# Fitting a minibinder to Nematocida 14-3-3 epsilon

This site asks a binder to handle two kinds of chemistry at once. Exposed leucines, isoleucines and aromatic rings offer surface to bury, but they lie among lysines, arginines and acidic side chains that need either water or a polar partner. A binder has to cover the first group without stranding the second.

The target is 14-3-3 protein epsilon from Nematocida: MSYQESIYKAKLSEKAERFEQMLESMKDATKQAAKEGIKLNIEERNMLSIAYKNQVGVRRTSWRILTKTLQETRMSDEASEKNIESITQYINLVEEELNAVCDDVLSLLDTYLIDDSVVDSKVFFLKMKGDYLRYKAEIARDEYLSEISSEADKAYQQATDIANSSLPTTNPTRLGLYLNYSVFCFEILNERKKAVDMGKKAFDEAISELDSLTEDSYKDSTLIMQLLRDNLSLWSTEYSEEAVNL

The starting design is a 66-residue minibinder: QNLSREELFKLFIKHLKKEFREQSTPEGLKIKSKELQEKKALTVDEYKDKIEGKDPFEEFLKSLKN

In silico complex, binder last:
Amino acid sequence: MSYQESIYKAKLSEKAERFEQMLESMKDATKQAAKEGIKLNIEERNMLSIAYKNQVGVRRTSWRILTKTLQETRMSDEASEKNIESITQYINLVEEELNAVCDDVLSLLDTYLIDDSVVDSKVFFLKMKGDYLRYKAEIARDEYLSEISSEADKAYQQATDIANSSLPTTNPTRLGLYLNYSVFCFEILNERKKAVDMGKKAFDEAISELDSLTEDSYKDSTLIMQLLRDNLSLWSTEYSEEAVNL
Amino acid sequence: QNLSREELFKLFIKHLKKEFREQSTPEGLKIKSKELQEKKALTVDEYKDKIEGKDPFEEFLKSLKN
Repeated sequence: MSYQESIYKAKLSEKAERFEQMLESMKDATKQAAKEGIKLNIEERNMLSIAYKNQVGVRRTSWRILTKTLQETRMSDEASEKNIESITQYINLVEEELNAVCDDVLSLLDTYLIDDSVVDSKVFFLKMKGDYLRYKAEIARDEYLSEISSEADKAYQQATDIANSSLPTTNPTRLGLYLNYSVFCFEILNERKKAVDMGKKAFDEAISELDSLTEDSYKDSTLIMQLLRDNLSLWSTEYSEEAVNL
Repeated sequence: QNLSREELFKLFIKHLKKEFREQSTPEGLKIKSKELQEKKALTVDEYKDKIEGKDPFEEFLKSLKN
């Protein structure tokens, strides 16, 4: 199937809400584009991202539900050792599937996508690498958690260095990177000050260049700025000396 | 007095810029924090899944008619 045929099938699959087929088609398109010397455009890289997000998102939701169920079952007056074992085995299955989806996209990124001459795309795919390493970190423990967190931090830092030198402060890819990297710092690394400083830097710098946006370009940028502000607000109650003590 | 759509958009951006600057202060962050009480931090992908398709510029234009 040609690159163009794979892209068309992916668009149809998205419209039909057949996200597994959408992902298969986008992976085929990615591999076929590489054979033909073609790079994915902005729409196509977003389609790839959506397809993988749907696959991993279902498993992240399942994992959160099952881990909560396990905690509740352990606190039950009638806790059954068999039920605890069954829930634990199911959690392990979901973790295997979640890691498999993440490893699949990480392989695709490293093999076909990150080595890209278009700066916005390179930043996008390095951020995506950080994101899927972060999802692996969410379910990781002990020394493996440290290892995978270091890999995620490296990918995010590489993306950040490029974005800082080559993308405007209002660029949605740059803003989204700062948003996701700051969440990683806060939630995975437990580096609250770094997360706040990173988010505030991105937010304040974008404010100063807001006048450069047009009616056709403002929506994604301002939306991500609102998310940055919302996260900073959430984190202000947890780390502010006066807010926390009251 | 009769502003073009482009002039109205520039007014909208100026309004947004003022709002964001106010929200960047410690007081602005604390006020918004109370409104976010039960929410968790979002990444760009998670938030886009929950958007109901509001257009902030069109909302701004509606507010001028009132």

The structures and outcomes described here all come from prediction, and none is a laboratory measurement.

The binder's first helix lies across target I207, L210, Y218 and T222, and its second meets target R229 and S233. A loop and the third helix reach toward target N180, L223 and L227, and the fourth helix returns to Y218. Each variant is made from the current lead, initially the starting design, and compared with it. Mutations always refer to the binder.

## 1. P56→F

P56→F is predicted to be neutral. The proline, in the fourth helix, only grazes target Y218, whereas the phenylalanine rests against target Q226. Binder L16 also picks up target L210. Laying a ring against a polar glutamine may simply offer little hydrophobic gain, and the starting design remains the lead.

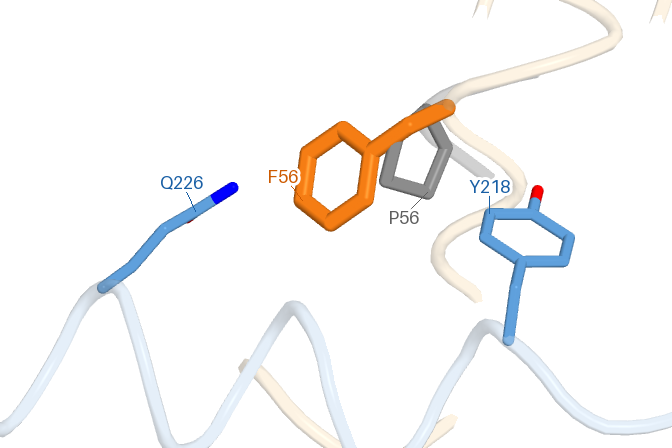
P56→F near target Y218 and Q226, with the old side chain in gray, the new one in orange and target residues in blue. Dashes in these pictures mark polar contacts in a single prediction; the discussion ignores those that don't recur across predictions.

## 2. L36→I

The calculation registers no real change for L36→I. Both isomers sit against target D230 from the loop after the second helix. This contact seems indifferent to where the side chain branches, and the leucine stays.

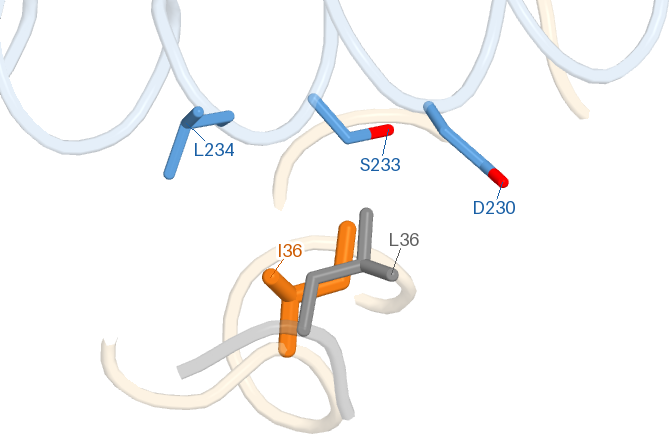
L36→I with target D230, S233 and L234.

## 3. R5→D

Reversing a charge with R5→D is predicted to be neutral. The arginine, early in the first helix, forms a salt bridge with target E215, which the aspartate scarcely reaches. Binder F57 loses its contact with E215 and its backbone hydrogen bond to target Y218, and binder V44 leaves target I224, while binder L16 gains target L210. The salt bridge appears dispensable, perhaps because water competes well for charges beside a target loop. The lead keeps R5.

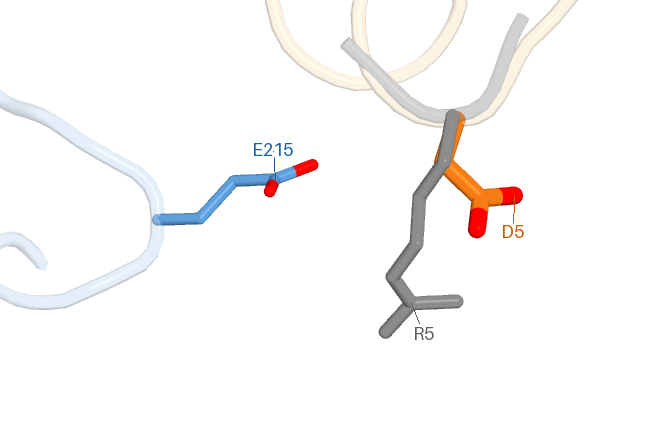
R5→D beside target E215.

## 4. R5→Y and F57→Q

Together, R5→Y and F57→Q are disfavored by the calculation. The tyrosine gives up the salt bridge to target E215 and finds no lasting partner. In the fourth helix, F57 lies against target E215 and Y218, whereas the glutamine turns to target K219 and hydrogen-bonds to its backbone. Farther off, binder S24 loses its side-chain hydrogen bonds to target K200 and D204.

Since the previous variant tolerates losing the salt bridge, removal of the F57 ring is a reasonable suspect, but neither mutation is tested alone. Both are dropped.

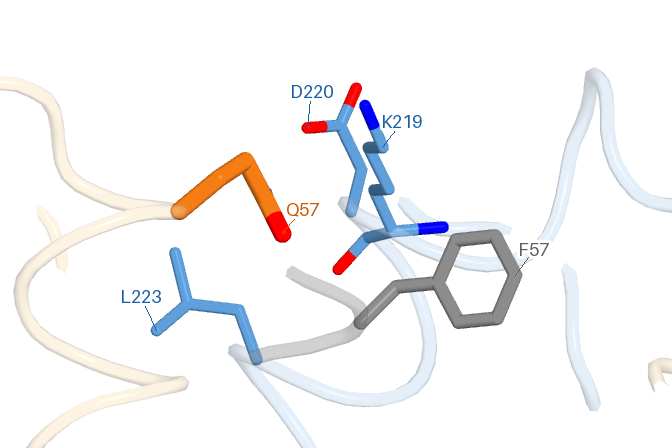
F57→Q with target K219, D220 and L223, the old binder superimposed on the new pose.

## 5. F12→W

F12→W is predicted to be beneficial. From the first helix, the phenylalanine touches only target Y218; the larger indole keeps that contact and extends to target T222. Binder D55 also settles against Y218 and binder L16 against target L210, although a few contacts lapse, including that of binder F20 with L210. Broader aromatic coverage around the target tyrosine is a plausible explanation. This variant becomes the current lead.

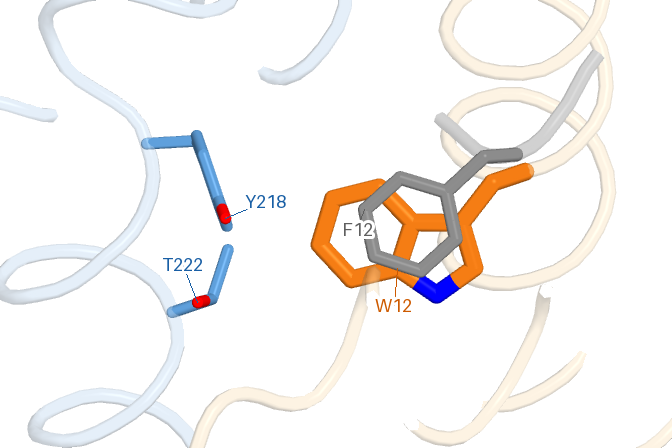
F12→W with target Y218 and T222.

## 6. I51→Y

The calculation favors I51→Y. In the third helix, the isoleucine contacts target L223, while the tyrosine lies against target L227, one helical turn along. Binder V44 also draws close to target N180, and binder K32 regains contact with target R229. A tyrosine may suit this leucine patch because its ring can cover nonpolar surface while its hydroxyl tolerates the polar border. Y51 joins W12 in the current lead.

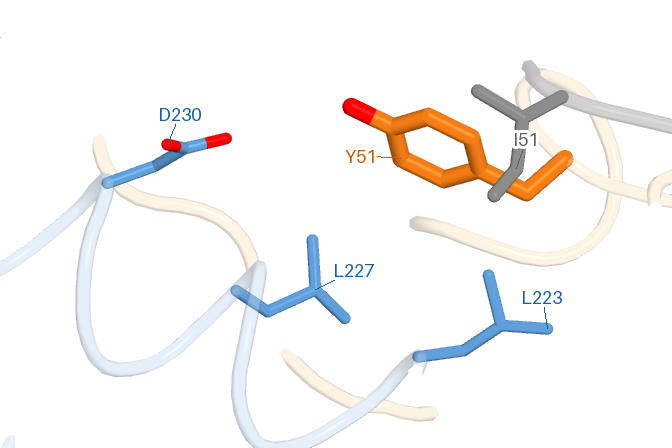
I51→Y with target L223, L227 and D230.

## 7. Q37→K

Q37→K comes out neutral in the prediction. Neither side chain at this loop position has a lasting contact with the target, so the added charge has no evident partner. Binder L36 slips off target S233, and the salt bridge from binder D49 to target K53 disappears, at no apparent cost. The mutation is not kept.

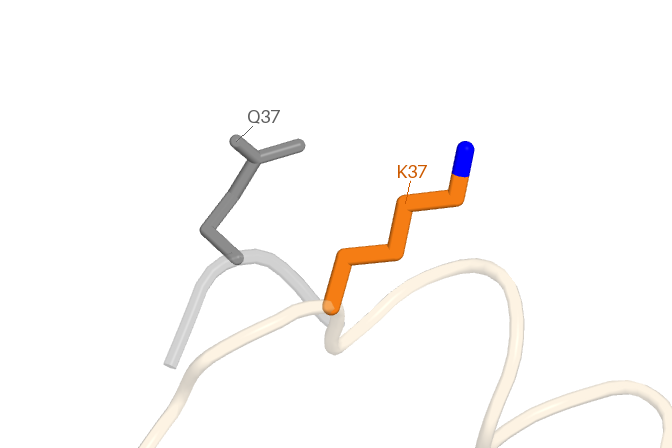
Q37→K, with the old binder superimposed on the new pose and no target residue near enough to show.

## 8. K32→R and Y47→L

The combination of K32→R and Y47→L is favored by the calculation. In the second helix, K32 lies against target S233 and the like-charged R229. The arginine remains near both but adds a salt bridge to target D230. In the third helix, Y47 touches only target L227 at this stage, whereas the leucine nestles against target L223, I224 and L227.

Elsewhere, binder D45 pairs with target R60, binder K50 meets target L227, and binder K17 hydrogen-bonds to the backbone of target S208. The bridge from binder D49 to target K53 is lost.

Both mutations make chemical sense, with a guanidinium reaching a carboxylate and a compact aliphatic side chain fitting an aliphatic patch. Their contributions cannot be separated, and both pass into the current lead.

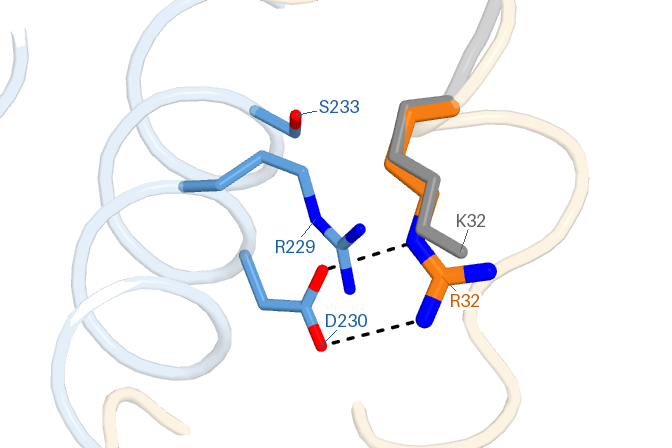
K32→R with target R229, D230 and S233.

## 9. I31→A

Trimming the second helix with I31→A is predicted to be neutral. Neither residue engages the target, and the other contacts hold, so the interface seems not to need bulk here. The lead retains I31.

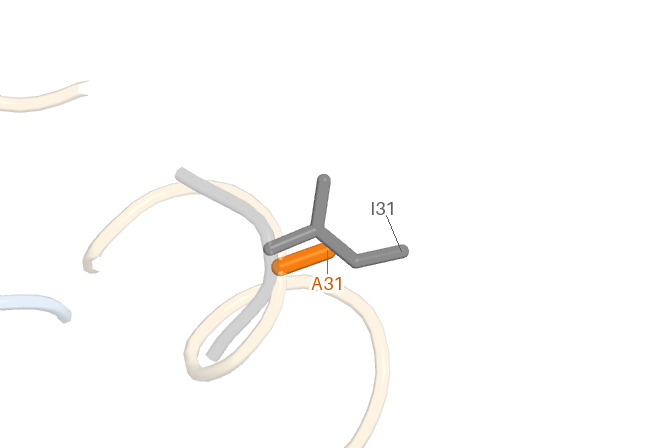
I31→A, with no target residue close enough to draw.

## 10. K50→R and P56→F

Pairing K50→R with P56→F is predicted to be deleterious. In the third helix, K50 lies against target L227, presumably through its methylenes, and the arginine fails to hold that contact. Position 56 touches target L223 whether it is proline or phenylalanine. Binder D55 gains a salt bridge to target K219, but binder S24 loses its side-chain hydrogen bonds to target K200 and D204, and binder K17 its bond to target S208.

P56→F is neutral alone in the starting design, but the background has since changed, so the arginine cannot take the blame by default. Neither mutation is retained.

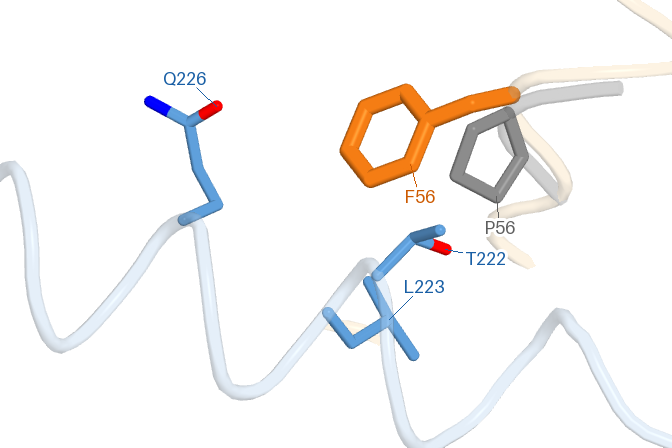
P56→F with target T222, L223 and Q226.

## 11. Q23→M and P56→F

The calculation disfavors the variant carrying Q23→M and P56→F. Late in the first helix, Q23 lies against target R229 and hydrogen-bonds to it; methionine keeps the contact without the bond. F56 now spreads over target T222, L223 and Q226, where the proline meets only L223. The same hydrogen bonds from binder S24 and K17 disappear as in the previous variant.

The added packing may not repay the lost polar interactions, although the cost could come from either mutation. The current lead stands.

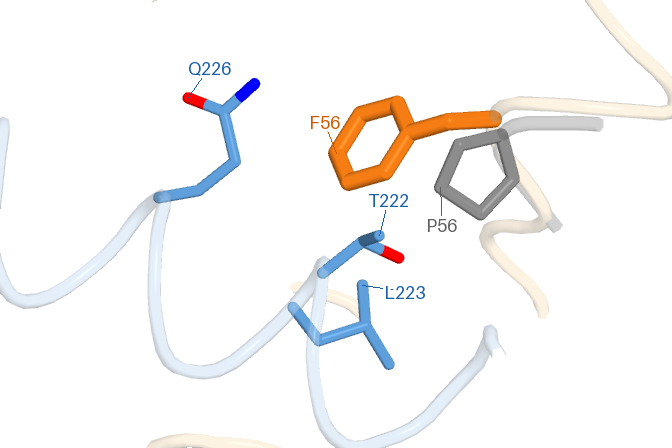
P56→F in the Q23→M variant, with target T222, L223 and Q226.

## 12. L29→Y

For L29→Y, the predicted effect is neutral. This second-helix leucine contacts target L232 and S233, and the tyrosine extends that footprint to target R229 and L246. In exchange, its backbone no longer hydrogen-bonds to S233. Binder S24 also loses its backbone bond to target K200, binder K50 leaves target L227, and binder Y51 loses a hydrogen bond it makes to target Q226 in the current lead. Gains and losses seem to cancel, and L29 stays.

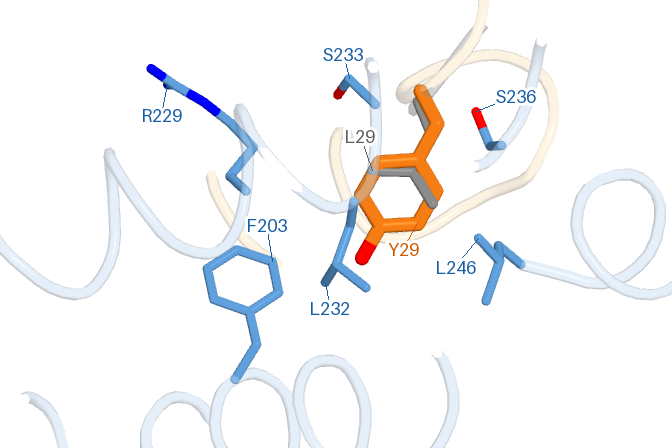
L29→Y among target F203, R229, L232, S233, S236 and L246.

## 13. W12→F

The reversion W12→F is disfavored by the calculation. In this background both rings contact only target Y218, so the local contacts do not explain the difference. Along the same helix, however, binder I13 leaves target L213, and binder K17 and S24 lose hydrogen bonds to target S208 and K200, even as binder F57 regains contacts near Y218.

Tryptophan is thus preferred in both backgrounds. A direct contact with target T222 cannot be the whole reason, and the larger ring may also help seat the first helix. W12 remains.

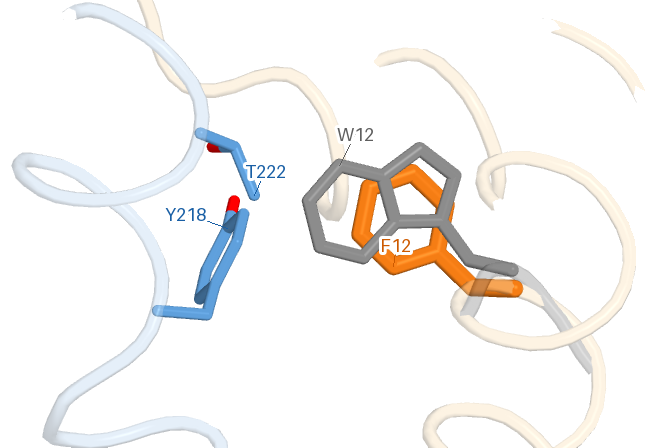
W12→F with target Y218 and T222.

## 14. K54→H

K54→H is predicted to be neutral. The lysine, in the loop before the fourth helix, only brushes target K219. With histidine, this position hydrogen-bonds to K219 through its backbone, while binder K17 loses its bond to target S208. Neither side chain appears to contribute much, and the lead is unchanged.

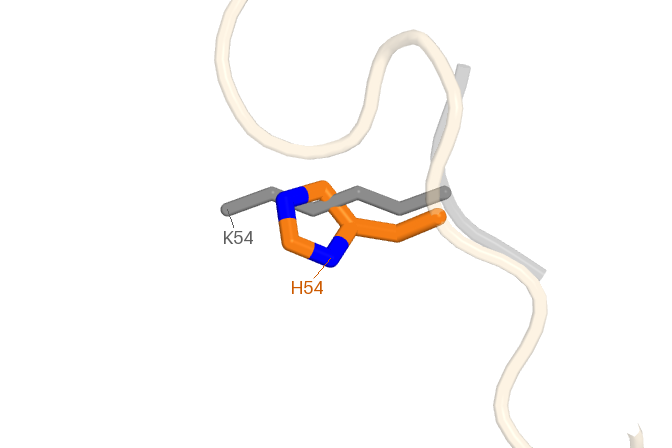
K54→H, with no target residue within drawing range.

## 15. Q23→R

Q23→R is predicted to be deleterious. The glutamine's packing and hydrogen bond with target R229 give way to a close approach between positive charges. Neighboring binder S24 loses its backbone and side-chain hydrogen bonds to target K200, and binder K17 its bond to target S208.

This time the mutation is isolated. Repulsion probably contributes, but arginine and methionine share an inability to accept the glutamine's hydrogen bond, which would fit both results at this position. The lead keeps Q23.

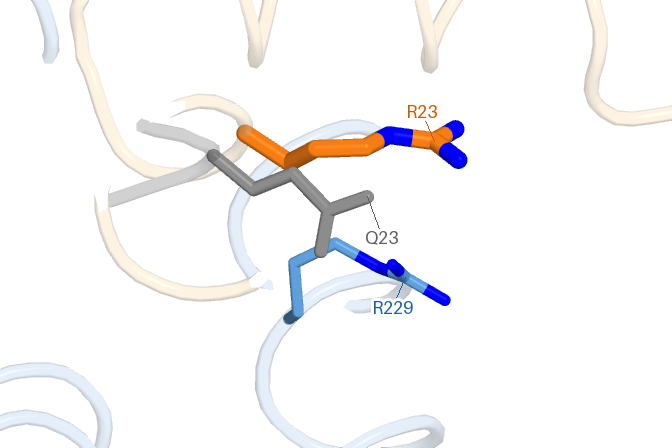
Q23→R next to target R229.

## 16. F20→Y

Adding a hydroxyl with F20→Y is neutral by the calculation. From the first helix, F20 sits among target F203, I207, L210, M225 and Q226. The tyrosine keeps F203, I207 and M225 and hydrogen-bonds to Q226, but loses L210. Binder L16 also leaves target T222, and binder K17 leaves target S208. The new bond seems only to offset the lost packing, so F20 stays.

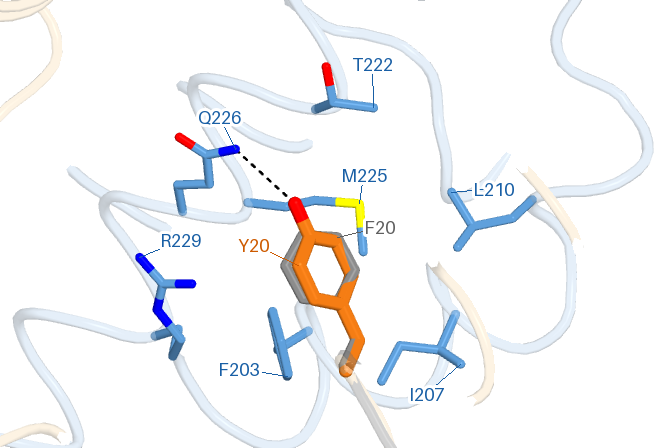
F20→Y among target F203, I207, L210, T222, M225, Q226 and R229.

## What this target asks of a binder

The best design is variant 8, which carries F12→W, K32→R, Y47→L and I51→Y. The calculation favors it over the start by a wide margin and models its interface with confidence.

Its sequence is: QNLSREELFKLWIKHLKKEFREQSTPEGLKIRSKELQEKKALTVDELKDKYEGKDPFEEFLKSLKN

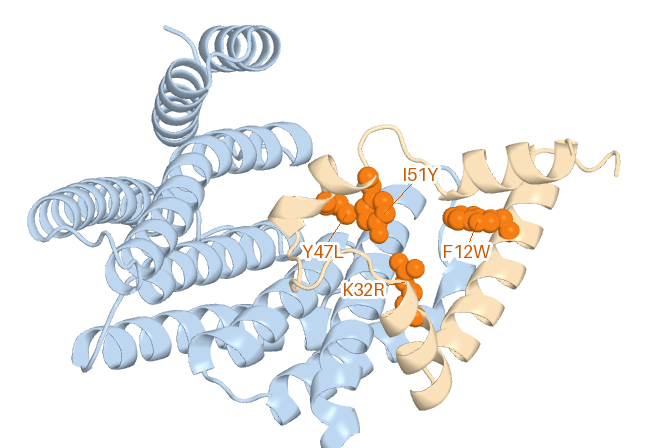
The final complex, with the target in pale blue, the binder in pale orange and the side chains that differ from the start as orange spheres.

The predictions favor broad nonpolar coverage of the target's helices. Binder F9, W12 and F57 gather around target Y218, and the preference for tryptophan over phenylalanine at 12 is the best-supported lesson. Binder F20 covers the patch around target F203 and M225, where tyrosine does about as well. The surface around target L223 and L227 is best served here by tyrosine at binder position 51 and leucine at 47, though that leucine is tested only together with R32, which pairs with target D230.

At the polar margins, the predictions favor a neutral hydrogen-bond acceptor at binder position 23, facing target R229, and disfavor a positive charge there. Binder S24 also looks worth protecting: every disfavored variant loses some of its bonding to target K200, although one neutral variant loses the backbone bond too. Binder L42, V44 and D45 hold the middle of the chain against target N231, N180 and R60 in the model, but are never varied.

The single mutations at binder positions 5, 29, 31, 36, 37, 54 and 56 make little predicted difference. Replacing F57 or K50, or placing phenylalanine at 56 in the final design, calls for caution, on the evidence of paired mutations only. Overall, the calculation gives little reward for an extra contact that comes at the expense of existing packing or hydrogen bonds.